Student: The target is a Bacillota protein containing a peptidase S9 prolyl oligopeptidase catalytic domain: MITIEKEYWNGVPLLHIAEDDKRQEPMPTLVYMHGFTSAKEHNLPLAYLLSERGYRVILPDSLLHGEREKDISDDERQLQFFDIVKQNLDDIEMIYQELVAHQLLDHDRLGLAGTSMGGITTASALTQFSWVKVAAVMMGSPKIHAYAKQLIDHIQNQSTGIELPEAQINALLEDLKEIDLSLQMEKLFDRPLFFWHGQNDRVVPFDHSYRFYEEAIEYYKNPENIRFLKEMDAGHKVSRFAIIELVNWLELQL
The starting binder is a nanobody: QVQLVESGGGLVQAGGSLRLSCAASGSVSDIKAMGWYRQAPGKQRELVAAISRWGSTNYADSVKGRFTISRGNAKNTVYLQMNSLSVEDTAVYYCAATSRWLPNYDPQPSDFDYWGQGTQVTVSS

Co-folded model of the target and the binder:
């Protein structure tokens, strides 16, 4: 019987999904990061499918989302987008340390995946965390620095007229280089990496992940460890097809 | 195991500027955030500014737009640029660092494990 437990790990709200009689045992584990304006419950269908296959799934709420939501406008939340991604990196490291400390992780088999903002988080985490053994980027960008330029340009062109000091913009962009996977290809370490992206995505550019994939192949000794799945006629929404293919990929690689 | 060395305090006229520096040494790879706190005579220690290891910042409302926290090239040094100083900014300024998780990035004095000796900033009218 698969159970869903709402838990709080060092103040981070999360869902812990596993087969009930194995919850306290070492298991292969996936952490799945939700997208911007979403919450942990959105990814329960994926968590169920994986838990049926013997995986533990951890679904945390990102800063300012779900149980961490504040009474702020969508514009105010958008201004904090990269702070949320940075907090996600700290939250992921804490979750990993808790999994290890409580002997919940089978043979270091930890995977990380995410949707949109969660996918951007996943790619950035690969630059920092060698203990992420398998990763999946679902309509995210491995080019956080380039994406930040795009997002800042969008905010500055909105009718709200929100302006950020140039010095603050430059400091942000410089900090983001340190967690940009496309600037640190040597950090791939031949680790299994899956991409899914709808070709018509107008929110996170398809070319961010696709052009990265084309370049990243050259860094892989085993070309079967990196896969790109393009979905024709798809926009900024993870399809059921994408979820099933991700589950099959994780079963092979994690 | 973290040591914090502060510099840059002193006397300044109202409307003037100062830049504080803090360098961390020892087990610096575990630091999650660094920041500046201040304590005026008879007051409680209060946040001035903090910066995470990834560059996220938090400022007290009283200093927003006037003060800027930043990291040095080595990332184990933080600076506080203080502009448009007023007599209300007179205090002992403490550098602080923590290796603890801050899930909402709302750092409190109790969240910080390491403290410098403090440096006096005096703003004359």
């Amino acid at each position: 019987m698969i159970t869903i437990e709402k838990e709080y790990w060092n103040g981070v709200p999360l869902l812990h999904i596993a087969e009930d009689d194995k919850r306290q045992e070492p298991m292969p584990t996936l952490v799945y990061m939700h997208g911007f304006t979403s919450a942990k419950e959105h990814n329960l269908p994926l968590a169920y499918l994986l838990s049926e296959r013997g995986y533990r799934v951890i679904l945390p709420d990102s800063l300012l989302h779900g149980e961490r939501e504040k009474d702020i406008s969508d514009d105010e939340r958008q201004l904090q987008f990269f702070d949320i991604v940075k907090q996600n990196l700290d939250d992921i490291e804490m979750i990993y340390q808790e999994l290890v400390a409580h002997q919940l992780l089978d043979h270091d088999r930890l995977g990380l995946a995410g949707t949109s903002m969660g996918g951007i988080t996943t790619a950035s985490a690969l630059t920092q965390f060698s203990w992420v053994k398998v990763a999946a980027v679902m309509m995210g960008s491995p080019k956080i620095h380039a994406y930040a330029k795009q997002l800042i340009d969008h905010i500055q062109n909105q009718s709200t007229g929100i302006e950020l000091p140039e010095a603050q913009i430059n400091a942000l962009l410089e900090d983001l280089k340190e967690i940009d996977l496309s600037l640190q290809m040597e950090k791939l370490f031949d680790r299994p990496l899956f991409f899914w992206h709808g070709q018509n995505d107008r929110v996170v550019p398809f070319d961010h992940s696709y052009r990265f994939y084309e370049e990243a192949i050259e860094y892989y000794k085993n070309p079967e460890n990196i896969r790109f799945l393009k979905e024709m006629d798809a926009g900024h929404k993870v399809s059921r097809f994408a979820i099933i293919e991700l589950v099959n990929w994780l079963e092979l690689q994690l | 195991q973290v040591q914090l060395v502060e510099s840059g305090g002193g006397l300044v006229q109202a409307g003037g500027s100062l830049r504080l520096s803090c360098a961390a040494s020892g087990s610096v790879s575990d630091i999650k955030a660094m920041g500046w706190y201040r304590q005026a005579p008879g007051k409680q220690r209060e946040l001035v500014a903090a910066i995470s290891r990834w560059g996220s910042t938090n400022y007290a409302d009283s200093v927003k737009g006037r003060f800027t926290i930043s990291r040095g090239n080595a990332k184990n040094t933080v600076y506080l640029q203080m502009n448009s100083l007023s007599v209300e900014d007179t205090a002992v300024y403490y550098c602080a660092a923590t290796s603890r998780w801050l899930p909402n990035y709302d750092p409190q004095p109790s969240d910080f494990d390491y403290w410098g000796q403090g440096t006096q900033v005096t703003v004359s009218s």
Where do they meet?

Tutor: On a largely helical, acidic patch, where the target's Asp83, Asp90, Asp91 and Glu93 accompany Lys86, Leu89 and Met94. Numbering runs sequentially along each chain, without an antibody scheme. However plausible, the structures and binding effects are all predictions, not measurements.

Student: Does W54F outperform the starting design in binding the target?

Tutor: Yes, it is predicted to do far better, and becomes the working design. In the binder's CDR2, Trp54 rests against target Lys86, Leu89, Gln128 and Ile179. Phe54 gives up Ile179 and hydrogen bonds to Lys86 and Asp90, but packs against Asp90 and Phe129. The smaller ring may sit better here.

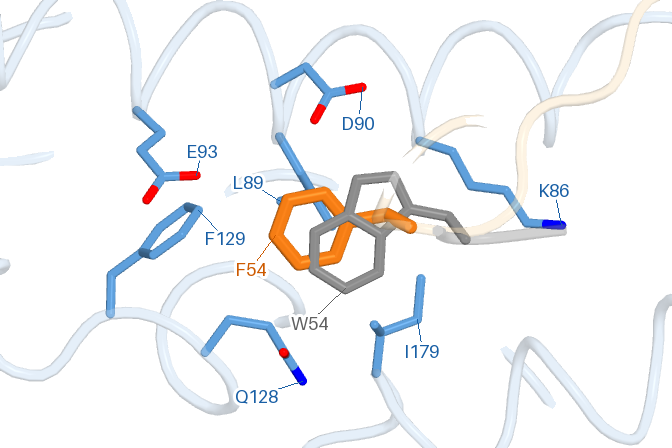
W54F beside target Lys86, Leu89, Asp90 and Phe129, with the old side chain gray, the new orange and target residues blue. Dashes in these pictures mark polar contacts in a single prediction; the text follows the consensus of the predictions, so the two can differ.

Student: Suppose S56T, W101H and N104L are introduced. Is binding predicted to drop?

Tutor: Yes, steeply, leaving no reliable pose. The binder's Ser56 hydrogen-bonds to the target's Asp83 backbone, while in CDR3, Trp101 covers target Asn10, Asp90, Glu93 and Met94, and Asn104 hardly participates. Histidine may be too small, but the three effects are inseparable.

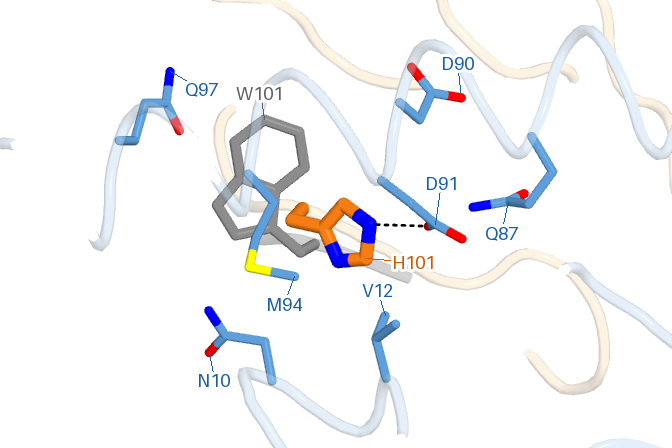
W101H near target Asn10, Asp90 and Met94.

Student: Assess whether L102V with Y105F damages binding.

Tutor: It does; predicted binding suffers. In CDR3, Val102 only grazes target Gln87, as leucine does. Phe105 trades tyrosine's packing against target Leu63 for a backbone hydrogen bond to Gln87. Neighboring contacts come and go without clearly explaining the loss.

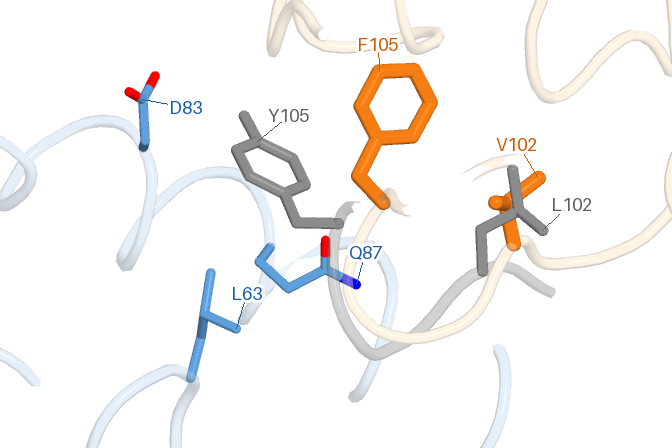
L102V and Y105F with target Leu63, Asp83 and Gln87.

Student: After R53K, F54K and G55W, does the nanobody bind more or less avidly?

Tutor: Far less avidly, the prediction suggests, with no dependable placement. These substitutions alter Arg53, which forms a salt bridge with target Glu93, remove the Phe54 ring, and add bulk where Gly55 makes a backbone hydrogen bond to target Lys86. Any could be responsible.

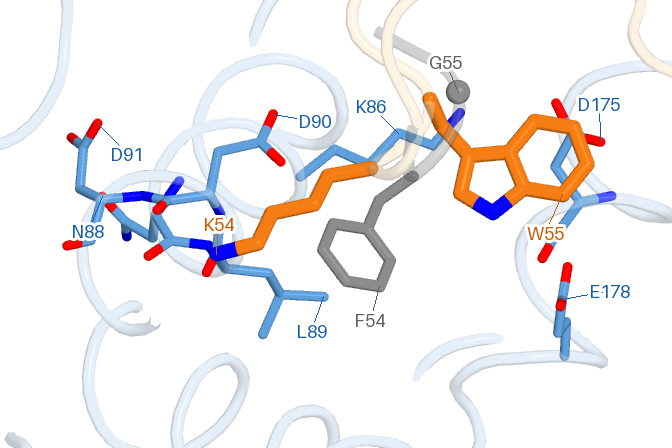
F54K and G55W laid onto the working design's pose, near target Lys86, Leu89 and Asp175.

Student: Would you expect R53E with F54Y to help engage the target?

Tutor: No, the pair is expected to hinder engagement severely, and the pose is uncertain. Glutamate replaces the arginine paired with target Glu93, so charge repulsion is a reasonable inference, though tyrosine's added hydroxyl could also contribute.

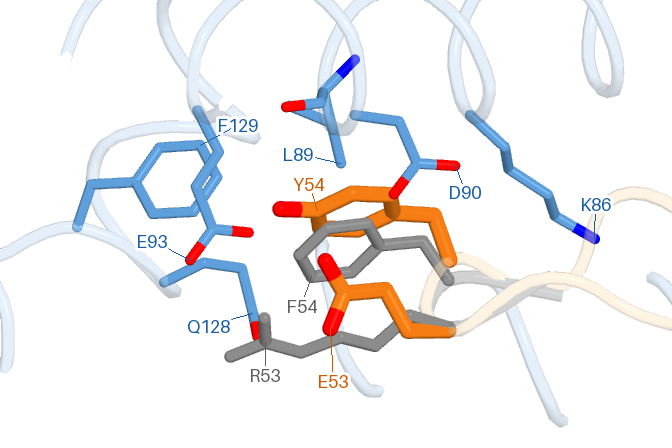
R53E and F54Y laid onto the working design's pose, near target Asp90, Glu93 and Phe129.

Student: Should a design with G55S, S56L and N104L keep, gain or lose binding?

Tutor: It is predicted to lose a great deal, with no convincing pose. Gly55 and Ser56 hydrogen-bond to target Lys86 and Asp83 respectively, so larger residues might crowd that helix. The peripheral Asn104 substitution cannot be judged separately.

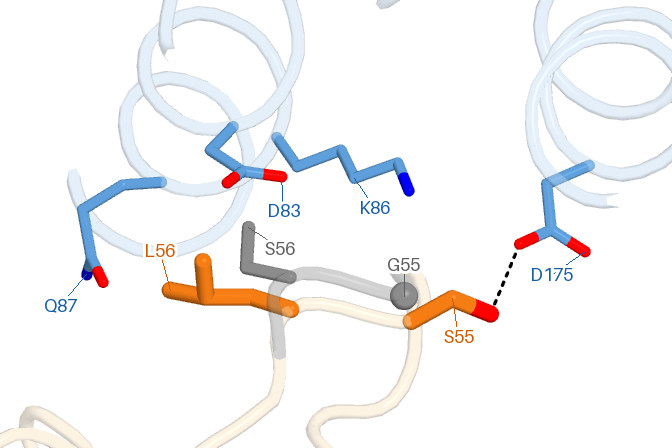
G55S and S56L beside target Asp83, Lys86 and Gln87.

Student: Does G55S alone outperform the working design?

Tutor: No, it underperforms badly in the prediction, and cannot be placed reliably. This isolates Gly55, whose backbone bonds to target Lys86. Perhaps the loop needs a conformation that glycine adopts most easily, or has little room for a side chain.

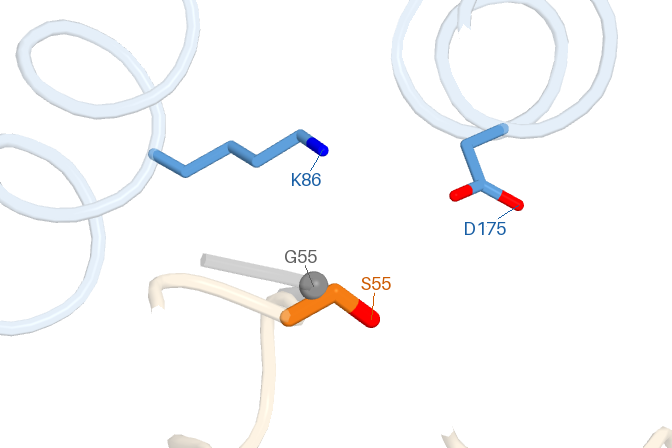
G55S with target Lys86 and Asp175.

Student: Assume W101M is introduced. Is binding predicted to drop?

Tutor: Yes, sharply, and no trustworthy pose emerges. Methionine is hydrophobic, but its thin, flexible chain probably cannot replace a broad ring lying across target Asn10, Asp90, Glu93 and Met94. The working design still carries only W54F.

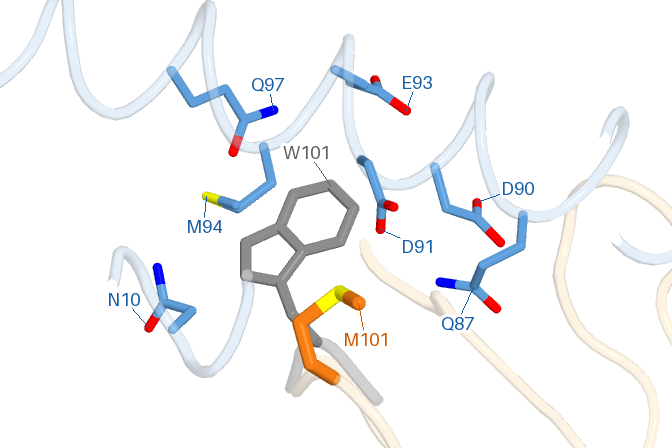
W101M laid onto the working design's pose, near target Asn10, Asp90 and Met94.

Student: Do V28T, F54W and W101Y together damage binding?

Tutor: They don't; predicted binding improves greatly, making this the working design. Compared with tryptophan, Tyr101 leaves target Glu93 but adds Val12 and Asp91, hydrogen-bonding to the latter. Trp54 regains its original contacts, Arg53 again pairs with target Asp90, and CDR1 position 28 has no steady contact either way. Tyrosine's ring and hydroxyl plausibly suit this partly greasy, partly acidic surface, but no substitution earns sole credit.

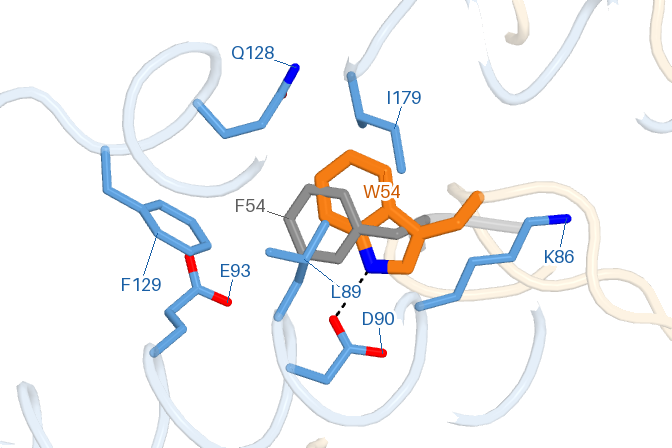
F54W among target Lys86, Leu89, Asp90 and Ile179.

Student: After S56Y and Y101G, is binding more or less avid?

Tutor: Much less, as modelled, with the pose unresolved. Glycine removes the ring and its hydrogen bond to target Asp91, while a bulky tyrosine replaces the serine bonded to target Asp83. Either could hurt.

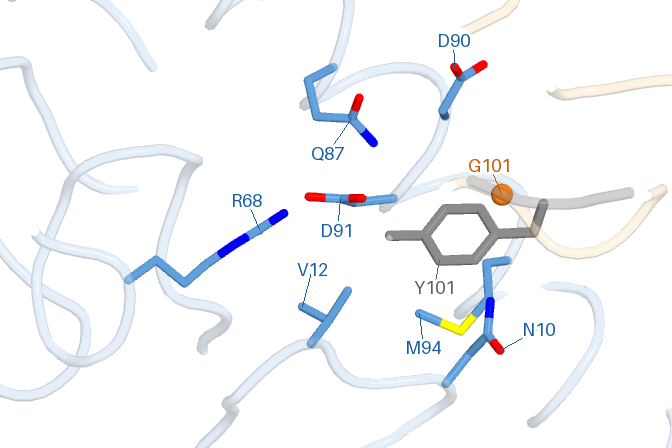
Y101G near target Val12, Asp91 and Met94.

Student: Would you expect Y101N with P103L to help?

Tutor: No, predicted engagement is far poorer, and placement is doubtful. Asparagine can hydrogen-bond but lacks tyrosine's reach and packing surface. Pro103 makes a backbone hydrogen bond to target Arg68, and replacing it may also loosen CDR3.

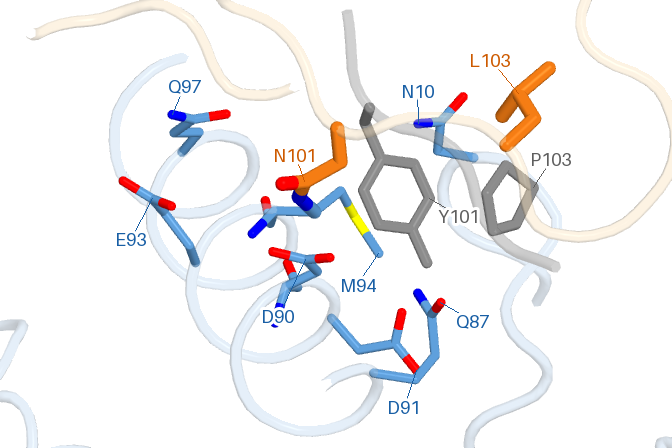
Y101N and P103L with target Asn10, Asp91 and Met94.

Student: Is a design with W54F, G55S and L102G expected to keep, gain or lose binding?

Tutor: It is expected to lose heavily. The pose shifts: position 54 loses target Lys86, position 102 its backbone bond to target Gln87, and Arg53 its bridge to target Asp90. New hydrogen bonds from binder Ser52 and Ser56 to Asp90 apparently don't compensate. G55S is a suspect, given its effect alone.

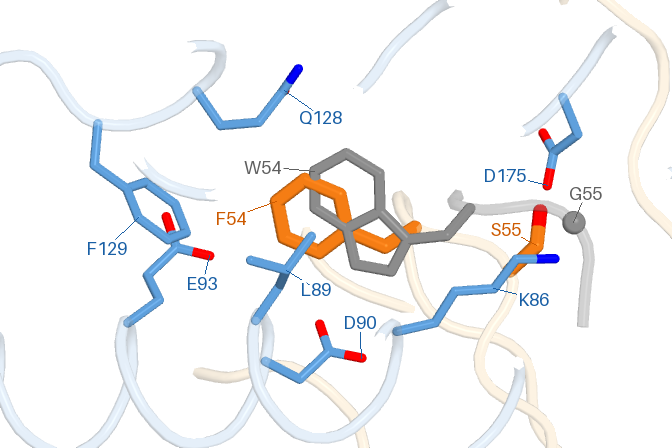
W54F and G55S near target Lys86, Leu89 and Asp90.

Student: Does S56E with N104D outperform the working design?

Tutor: No, its computed performance is far worse, with no settled pose. Both substitutions bring negative charge to an acidic site. Glu56 may repel target Asp83, serine's partner, whereas Asn104 only brushes target Leu63, Arg68 and Gln87, leaving its role unclear.

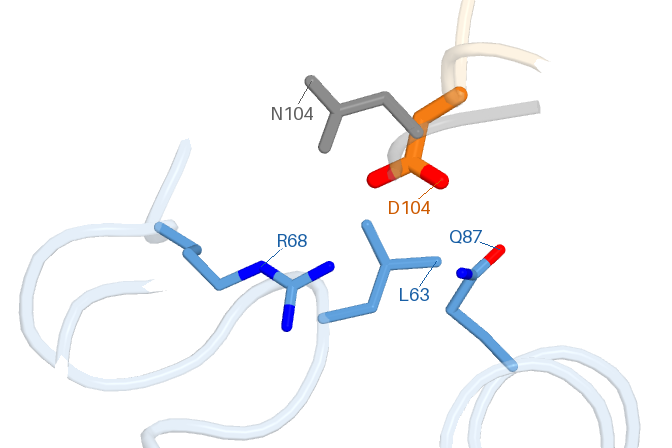
N104D laid onto the working design's pose, beside target Leu63, Arg68 and Gln87.

Student: Suppose K32I and Y105F are introduced. Is binding predicted to drop?

Tutor: No, it is predicted to rise, and both join the working design. In CDR1, Ile32 gives up lysine's salt bridge to target Glu93 and merely skims Asp90. Position 105 grazes target Gln87 with either ring. These contacts don't explain the gain.

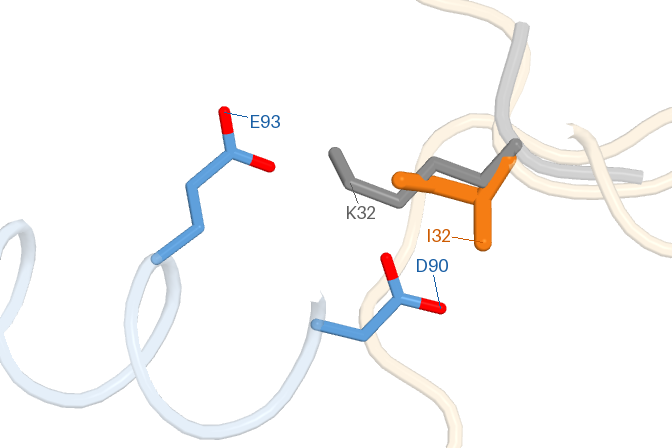
K32I beside target Asp90 and Glu93.

Student: Assess whether Y101M damages binding.

Tutor: It does; modelled binding suffers greatly, and no credible pose remains. Methionine offers neither a flat face for target Val12 and Met94 nor a hydroxyl for Asp91. It fails in place of both tryptophan and tyrosine, suggesting that the ring matters.

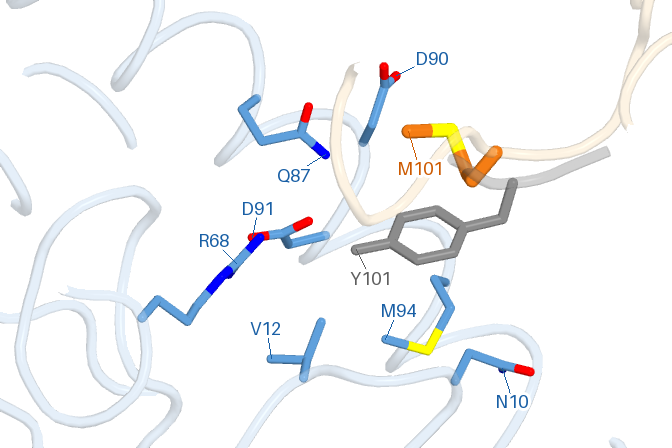
Y101M laid onto the working design's pose, near target Val12, Asp91 and Met94.

Student: Which design ranks highest overall?

Tutor: The one carrying V28T, K32I, W101Y and Y105F, predicted to bind far better than the start, with a confidently modelled interface: QVQLVESGGGLVQAGGSLRLSCAASGSTSDIIAMGWYRQAPGKQRELVAAISRWGSTNYADSVKGRFTISRGNAKNTVYLQMNSLSVEDTAVYYCAATSRYLPNFDPQPSDFDYWGQGTQVTVSS

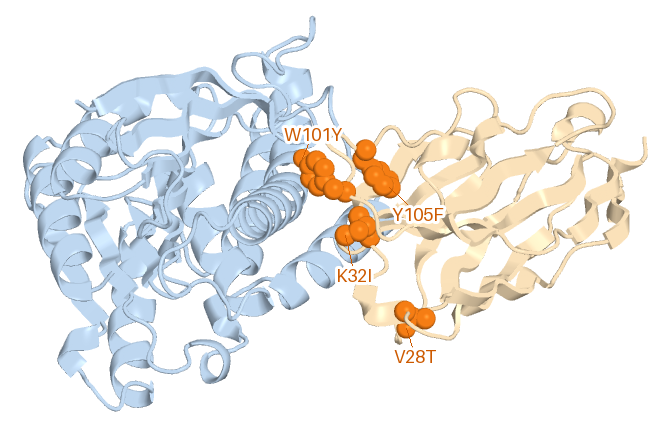
The final complex, with the target pale blue, the binder pale orange and side chains differing from the start as orange spheres.

Student: What does this target want from a binder?

Tutor: The predictions favor two aromatic anchors. Binder position 54 takes tryptophan or phenylalanine against target Lys86 and Leu89; phenylalanine wins the only isolated comparison, although the top design has tryptophan. Position 101 wants a large ring over target Asp90 and Met94, with tyrosine also bonding to Asp91.

Around these, they favor positive Arg53 facing target Asp90 and Glu93, glycine at 55, and small, polar Ser56 beside target Asp83. Binder Leu102 and Pro103 supply backbone hydrogen bonds, and framework Lys75 pairs with target Glu178. They disfavor serine at 55 and methionine at 101. Less certainly, since the evidence comes from combinations, they also disfavor bulk at 56, small residues at 101 and added negative charge facing this acidic patch.